The target is 4a-hydroxytetrahydrobiopterin dehydratase.

Target sequence: MDGLRDKKCVPCNLKELRPMTEDAAHTLMPQVSEWNLVKEDGIFKLKRTWKVKTFTKGLEFFKIVADLAESEGHHPDLHLVGWNNVTIEIWTHAVGGLTENDFILAAKIDKLNVNDLLRRKPSD

Starting binder sequence: GLEEEEEHILRIKYKTKKGNREIILRMRFDNGIATLTFIDNGKTRIEEIPAKSAKAARRLYIIATMAIIDRIMKEEQ

Computed backbone of the complex, before any changes:
């Protein structure tokens, strides 16, 4: 595994002509195992949902994600539905599917210091 | 497609004291124009802003995103 979180996104619309194959995407999934590989309207996307402590914490989470996305030059779709459900979807519009940039961004989102925004898992 | 365009969506749907609220920001960059569509409970406002590049359009989208979030945070305090 190549340590996706240590990589830098590259401008996709300058180099990328095709989305990643499904098999290639599955090869990278272990590095972003909290994300789901989904297909919606014929388009493969990375999708993850979090439960935040409060609605305002969800908005704070989005601000942190937006800052990261700007620094990487690659942006996700952001959904806050209900009072505490945050969903982030990552895909590359220029190719109509997934690129390595999508996986790089997902891995970096996973490393954000946002645990204080999230609902705690029950102790087991 | 594979066209040189960019599109991003922010969607915030939640319940307020006055009922349900849904705010959508969509940015579409095409042919040197960044089109920002703001929808607040069905009330639509559109801004078409010249942008020299997809990067410039993305920055406009992020600025709008932050402004929307900050406004909602103030309203919900």
């Amino acid at each position: 595994m190549d340590g996706l979180r240590d990589k830098k996104c590259v401008p996709c619309n300058l180099k990328e002509l095709r989305p990643m194959t499904e098999d290639a995407a599955h090869t990278l999934m272990p590095q972003v195992s909290e994300w789901n590989l989904v297909k919606e309207d014929g388009i493969f996307k990375l999708k993850r949902t979090w439960k935040v402590k409060t609605f305002t914490k969800g908005l704070e989470f989005f601000k942190i994600v937006a800052d990261l996305a700007e620094s990487e030059g690659h942006h996700p779709d952001l959904h806050l539905v209900g009072w505490n459900n945050v969903t982030i979807e990552i895909w590359t519009h220029a190719v109509g599917g997934l690129t390595e940039n999508d996986f790089i961004l997902a891995a970096k989102i996973d490393k954000l210091n946002v645990n204080d925004l999230l609902r705690r898992k029950p102790s087991d | 497609g594979l066209e040189e365009e960019e599109e991003h969506i922010l969607r915030i749907k939640y319940k307020t004291k006055k009922g349900n609220r849904e705010i959508i920001l969509r940015m579409r960059f095409d042919n040197g124009i960044a089109t920002l569509t703001f929808i607040d409970n069905g009330k639509t406002r559109i801004e078409e802003i010249p942008a020299k590049s997809a990067k410039a359009a993305r920055r406009l989208y992020i600025i709008a995103t932050m402004a929307i979030i900050d406004r909602i945070m103030k309203e919900e305090q």

All structures and binding outcomes here are computed predictions, not experimental measurements.

## Round 1: p.Tyr14Val

Tyr14, on the binder's first strand, rests against target Phe55. With valine in its place, the modelled interaction gets weaker, and the starting design remains the running best. Val14 still reaches Phe55, but binder Ile12 loses target Leu59, which may reflect looser packing nearby.

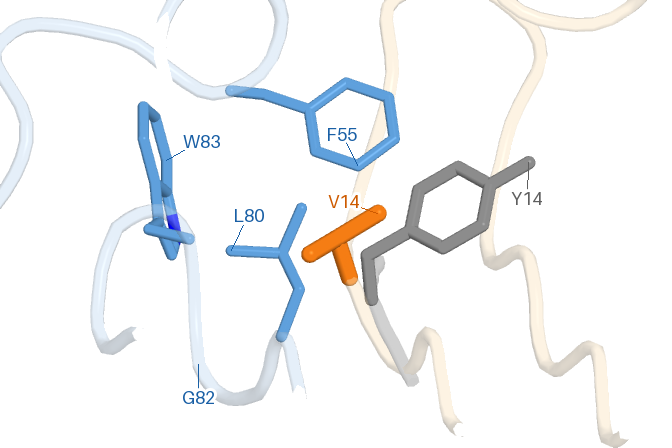
The p.Tyr14Val site, with the old side chain gray, the new one orange, and target Phe55, Leu80, Gly82 and Trp83 blue. These views use one predicted model apiece and draw its polar contacts as dashes; the text goes by what most predictions agree on, which may be fewer bonds.

## Round 2: p.Ile69Asn and p.Asp70Ser

On the binder's helix, Ile69 lies against target Leu59, Phe62 and Lys63, while Asp70 forms a salt bridge with Lys63. The variant scores below the running best. Asn69 keeps only Leu59, hydrogen bonding to its backbone, and Ser70 makes no lasting contact. Lost hydrophobic packing, the lost charge pair or both could be responsible.

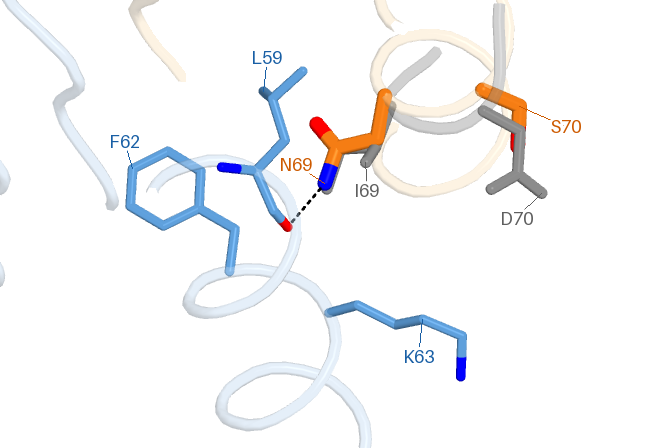
Substitutions p.Ile69Asn and p.Asp70Ser beside target Leu59, Phe62 and Lys63.

## Round 3: p.Ile12Gln and p.Met66Ala

Binder Ile12 projects from the first strand toward target Phe55, Leu59 and Leu80, and Met66 on the helix meets target Lys63. The pair is predicted to be severely damaging. The variant cannot be placed reliably on the target, so its contacts are unknown. A polar amide probably suits this hydrophobic patch poorly, though shortening Met66 may also contribute.

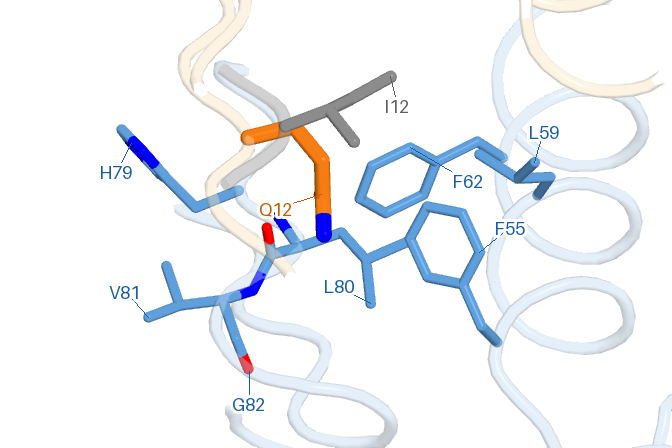
The p.Ile12Gln site, overlaid on the earlier design's pose, near target Phe55, Leu59, Phe62 and Leu80.

## Round 4: p.Glu3Gln and p.Leu10Phe

Binder Glu3 sits in a loop with no stable target partner, whereas Leu10, on the first strand, fits against target Phe62 and Leu78. The modelled interface deteriorates sharply. Gln3 stays free and Phe10 keeps the same neighbours, so the contacts do not explain the drop. The rigid ring may be too bulky, but its effect is not isolated.

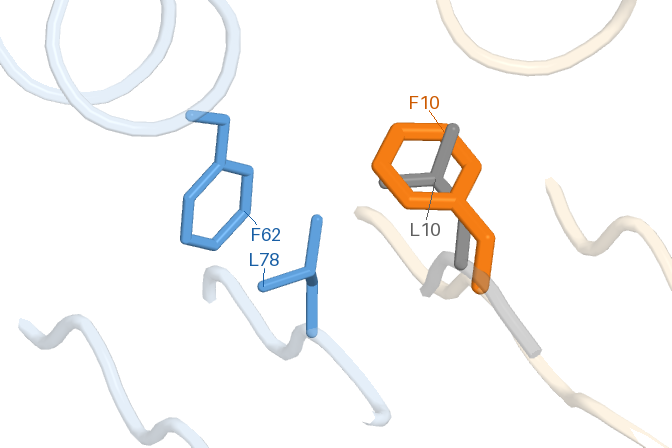
Substitution p.Leu10Phe with target Phe62 and Leu78.

## Round 5: p.Glu4Pro

Glu4, in the binder's N-terminal loop, has no persistent contact with the target. The proline variant is predicted to bind better and becomes the running best. Pro4 only grazes target Leu14 and Ala94. Its ring restricts the backbone and may hold the loop near these nonpolar residues.

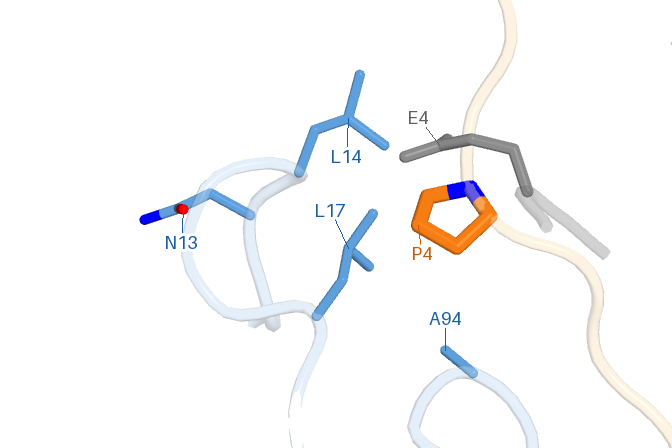
Substitution p.Glu4Pro near target Asn13, Leu14, Leu17 and Ala94.

## Round 6: p.Tyr14Val

Binder Tyr14, still against target Phe55, is again replaced by valine, now with Pro4 present. This design scores far below the running best. Val14 touches target Phe55 and Trp83, while binder Met73 loses target Glu60. As before, a contact elsewhere disappears, hinting that the branched side chain disturbs the surrounding fit.

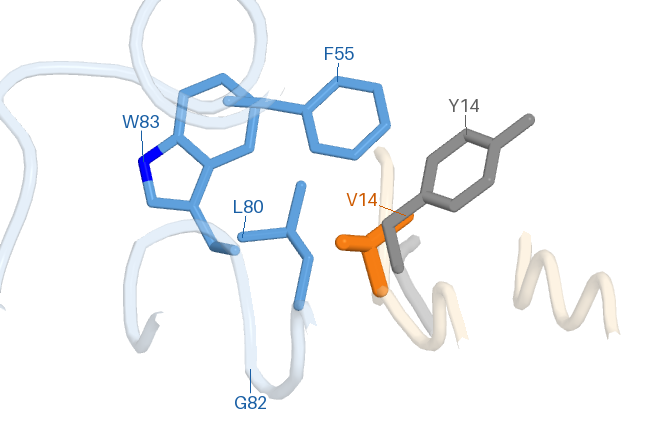
Substitution p.Tyr14Val among target Phe55, Leu80, Gly82 and Trp83.

## Round 7: p.Lys13Val and p.Glu76Leu

On the binder's first strand, Lys13 makes backbone hydrogen bonds with target Leu80 and Gly82 and touches Val81. Glu76, on its helix, lies against target Phe55. The modelled interaction gets stronger, and both substitutions are carried forward.

Val13 retains Leu80 and Val81 but not Gly82, and Leu76 stays on Phe55. Binder Pro4 gains target Leu17, while binder Ile12 loses Leu80. Valine favors strands, and leucine suits an aromatic face better than a carboxylate does, so either could account for the gain.

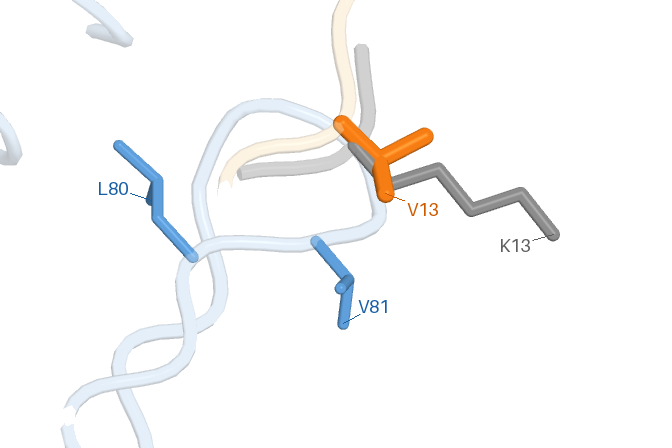
Substitution p.Lys13Val alongside target Leu80 and Val81.

## Round 8: p.Ile69Trp

Ile69 of the binder's helix nestles among target Leu59, Phe62 and Lys63. With tryptophan there, the design is predicted to bind far worse. No dependable bound arrangement emerges. The indole is probably too large, and together with round 2 this suggests a site for a medium-sized hydrophobic group.

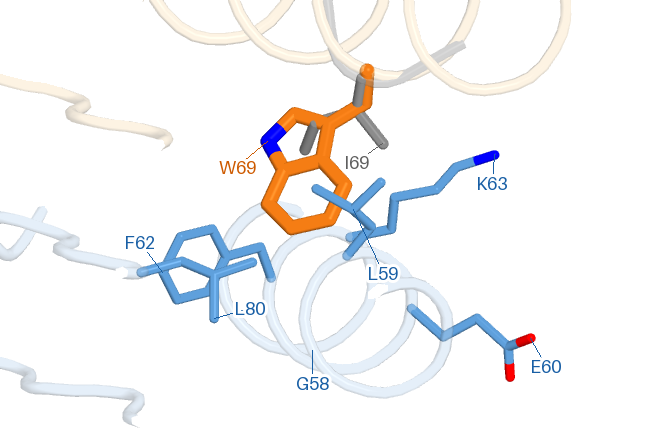
Substitution p.Ile69Trp, superposed on the earlier design's pose, with target Leu59, Phe62, Lys63 and Leu80.

## Round 9: p.Arg28Pro and p.Asp70Phe

Arg28, on the binder's second strand, hydrogen bonds to target His93, and binder Asp70 pairs with target Lys63. The modelled interaction gets much weaker. Neither new residue engages the target steadily. Binder Pro4 loses target Leu14 and Leu17, and binder Ile12 trades target Leu59 for Leu80. Proline may distort the strand, and the missing salt bridge may also matter.

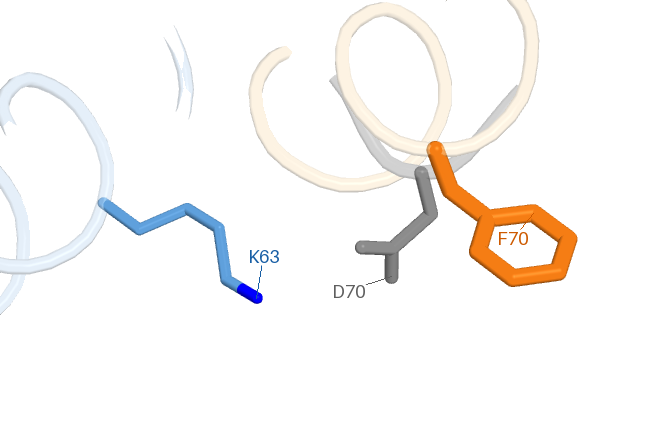
Substitution p.Asp70Phe with target Lys63.

## Round 10: p.Glu5Ser

Binder loop residue Glu5 brushes target His93 and Ala94. Serine is predicted to be tolerated, with no clear gain, so the running best keeps Glu5. Ser5 hydrogen bonds to His93, while binder Ile62 loses target Glu70. A hydrogen bond from a loop probably competes with water and adds little.

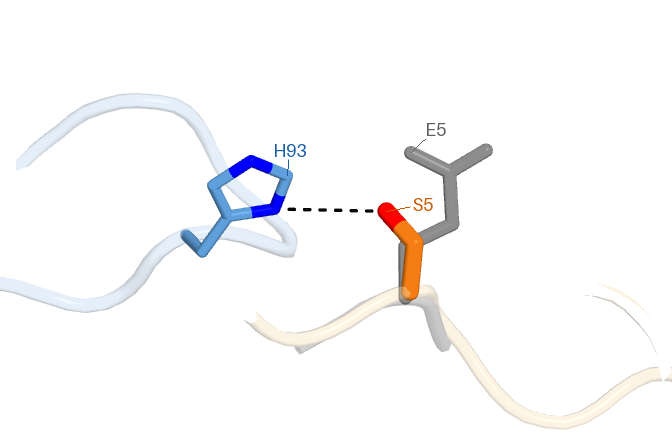
Substitution p.Glu5Ser next to target His93.

## Round 11: p.Glu7His and p.Leu10Glu

Along the binder's first strand, Glu7 leans on target His93, and Leu10 on target Phe62 and Leu78. The variant scores far below the running best. His7 keeps His93, but Glu10 leaves Phe62 and scarcely reaches Leu78. Binder Ile12 picks up target Phe62 and Leu80, and binder Pro4 loses target Leu14 and Leu17. A charge in a hydrophobic site is the likelier cause, although His7 is not tested alone.

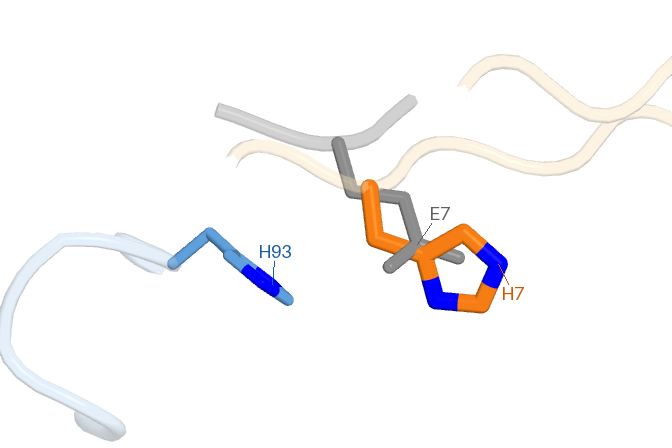
Substitution p.Glu7His beside target His93.

## Round 12: p.Val13Trp and p.Tyr61Lys

Binder Val13 pairs with the backbone of target Leu80 and touches Val81, while Tyr61 on the helix skims target His75 and Pro76. Together the substitutions are predicted to be highly damaging.

Yet Trp13 adds target Gly82, Lys61 settles against His75 and binder Ile12 regains Leu80. Binder Pro4, however, parts from target Leu14, Leu17 and Ala94. The local contacts do not explain the result; either substitution might shift the binder at the loop's expense.

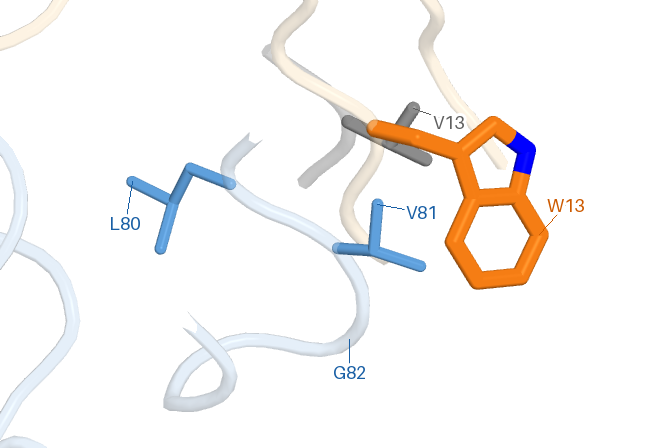
Substitution p.Val13Trp with target Leu80, Val81 and Gly82.

## Round 13: p.Pro4Val and p.Tyr14Phe

Binder Pro4 lies against target Leu14, Leu17 and Ala94, and binder Tyr14 against target Phe55. The modelled interface deteriorates. Val4 moves to target His93, Phe14 keeps Phe55, and binder Ile12 regains target Leu80. Losing the proline's packing is a plausible cause, consistent with round 5, but the missing tyrosine hydroxyl could contribute.

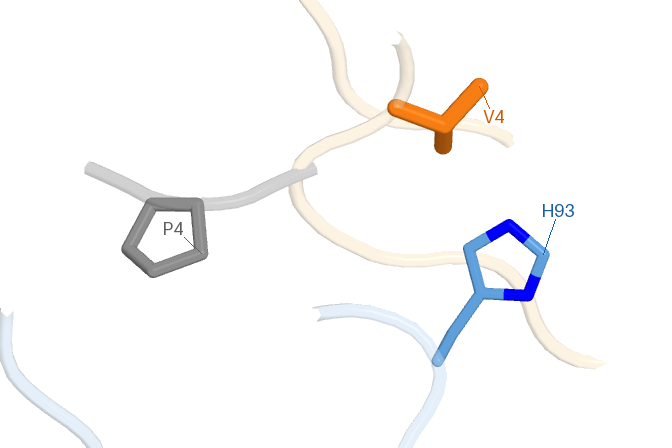
Substitution p.Pro4Val near target His93, with the old binder overlaid on the new pose.

## Round 14: p.Lys15Pro and p.Ile62Tyr

Lys15, on the binder's first strand, has no regular target partner, while Ile62 on the helix touches target Ala66, Glu70 and His75. The combination is predicted to be advantageous and becomes the running best.

Tyr62 lies along target Ala66, Asp67 and Glu70, hydrogen bonding to Asp67, and Pro15 lightly touches target Trp83. Binder Glu7 gains a hydrogen bond to target His93, binder Ile12 and Met73 reach target Leu80 and Lys63 respectively, and Pro4 loses target Ala94. Tyrosine's ring and hydroxyl seem suited to this partly polar helix face, though the proline may share the credit.

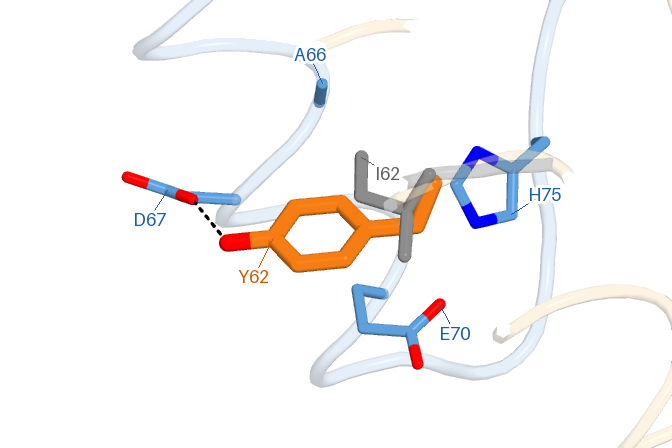
Substitution p.Ile62Tyr among target Ala66, Asp67, Glu70 and His75.

## Round 15: p.Tyr14Pro

Binder Tyr14, now followed by Pro15, still rests on target Phe55. The proline variant scores about level with the running best, which keeps tyrosine. Both Pro14 and Pro15 meet Phe55. Adjacent prolines may cover it in a way valine did not, so an aromatic ring appears dispensable in this setting.

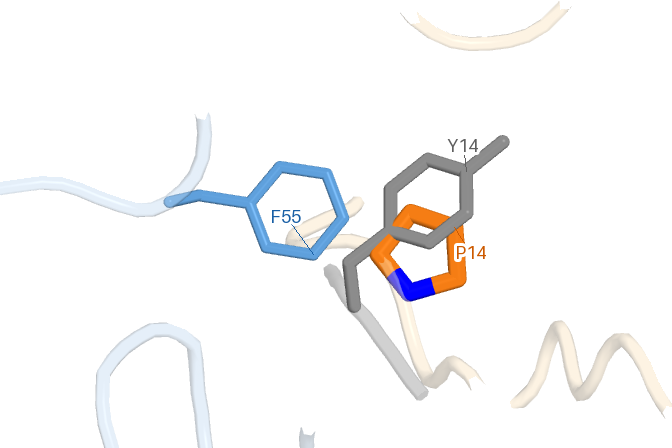
Substitution p.Tyr14Pro against target Phe55.

## Round 16: p.Arg28Thr

Binder Arg28 reaches from the second strand to hydrogen bond with target His93. Threonine leaves the modelled interaction essentially unchanged and is not carried forward. Thr28 makes no sustained target contact, so the bond seems expendable. The damage in round 9 therefore more likely comes from proline itself, from p.Asp70Phe or from both.

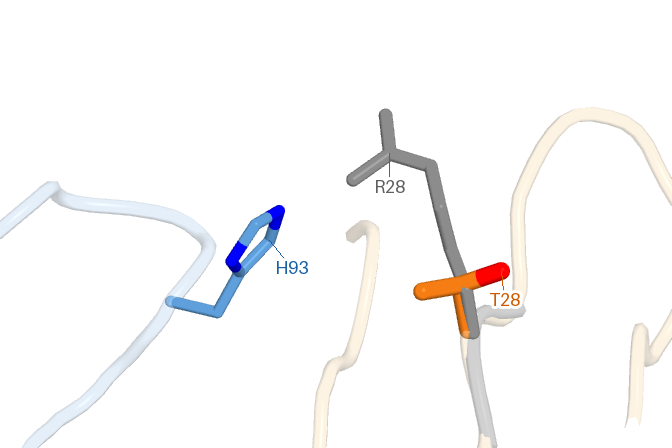
Substitution p.Arg28Thr with target His93.

## The overall best

The best design comes from round 14 and carries p.Glu4Pro, p.Lys13Val, p.Lys15Pro, p.Ile62Tyr and p.Glu76Leu. It is predicted to bind far better than the starting design.

Final binder sequence: GLEPEEEHILRIVYPTKKGNREIILRMRFDNGIATLTFIDNGKTRIEEIPAKSAKAARRLYYIATMAIIDRIMKELQ

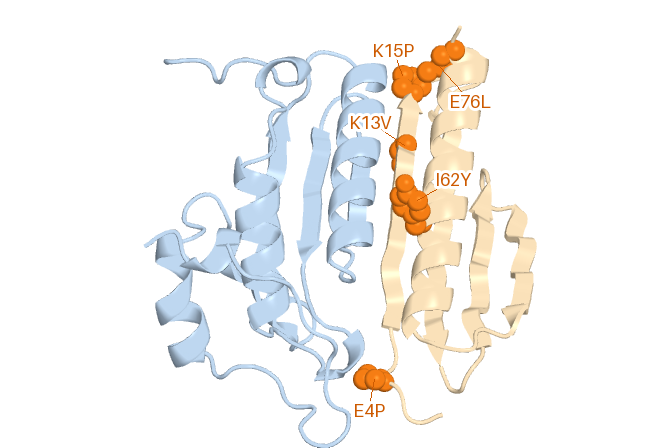
The whole final complex, with the target pale blue, the binder pale orange and side chains that differ from the start as orange spheres.

The predictions favor a binder whose strand, through residues 9, 11 and 13, pairs with the backbone of target Leu78 and Leu80, and whose strand and helix together cover target Phe55, Leu59 and Phe62. Medium-sized aliphatic side chains suit this core, as at binder Leu10, Ile12 and Ile69, supported by Ile72 and Met73. Val13 and Leu76 are favored as a pair. Binder position 14 accepts tyrosine, or proline beside Pro15.

Around the core, the favored binder has Pro4 near target Leu17, Asp70 opposite target Lys63, and Tyr62, introduced together with Pro15, hydrogen bonded to target Asp67. Hydrogen bonds from binder positions 5 and 28 to target His93 make little predicted difference.

The clearest things to avoid in the binder are tryptophan at 69 and valine at 14. With less certainty, because the substitutions come in pairs, the predictions also disfavor polar or charged residues at 10, 12 and 69, large rings at 10 and 13, proline at 28 and removal of the Asp70 salt bridge.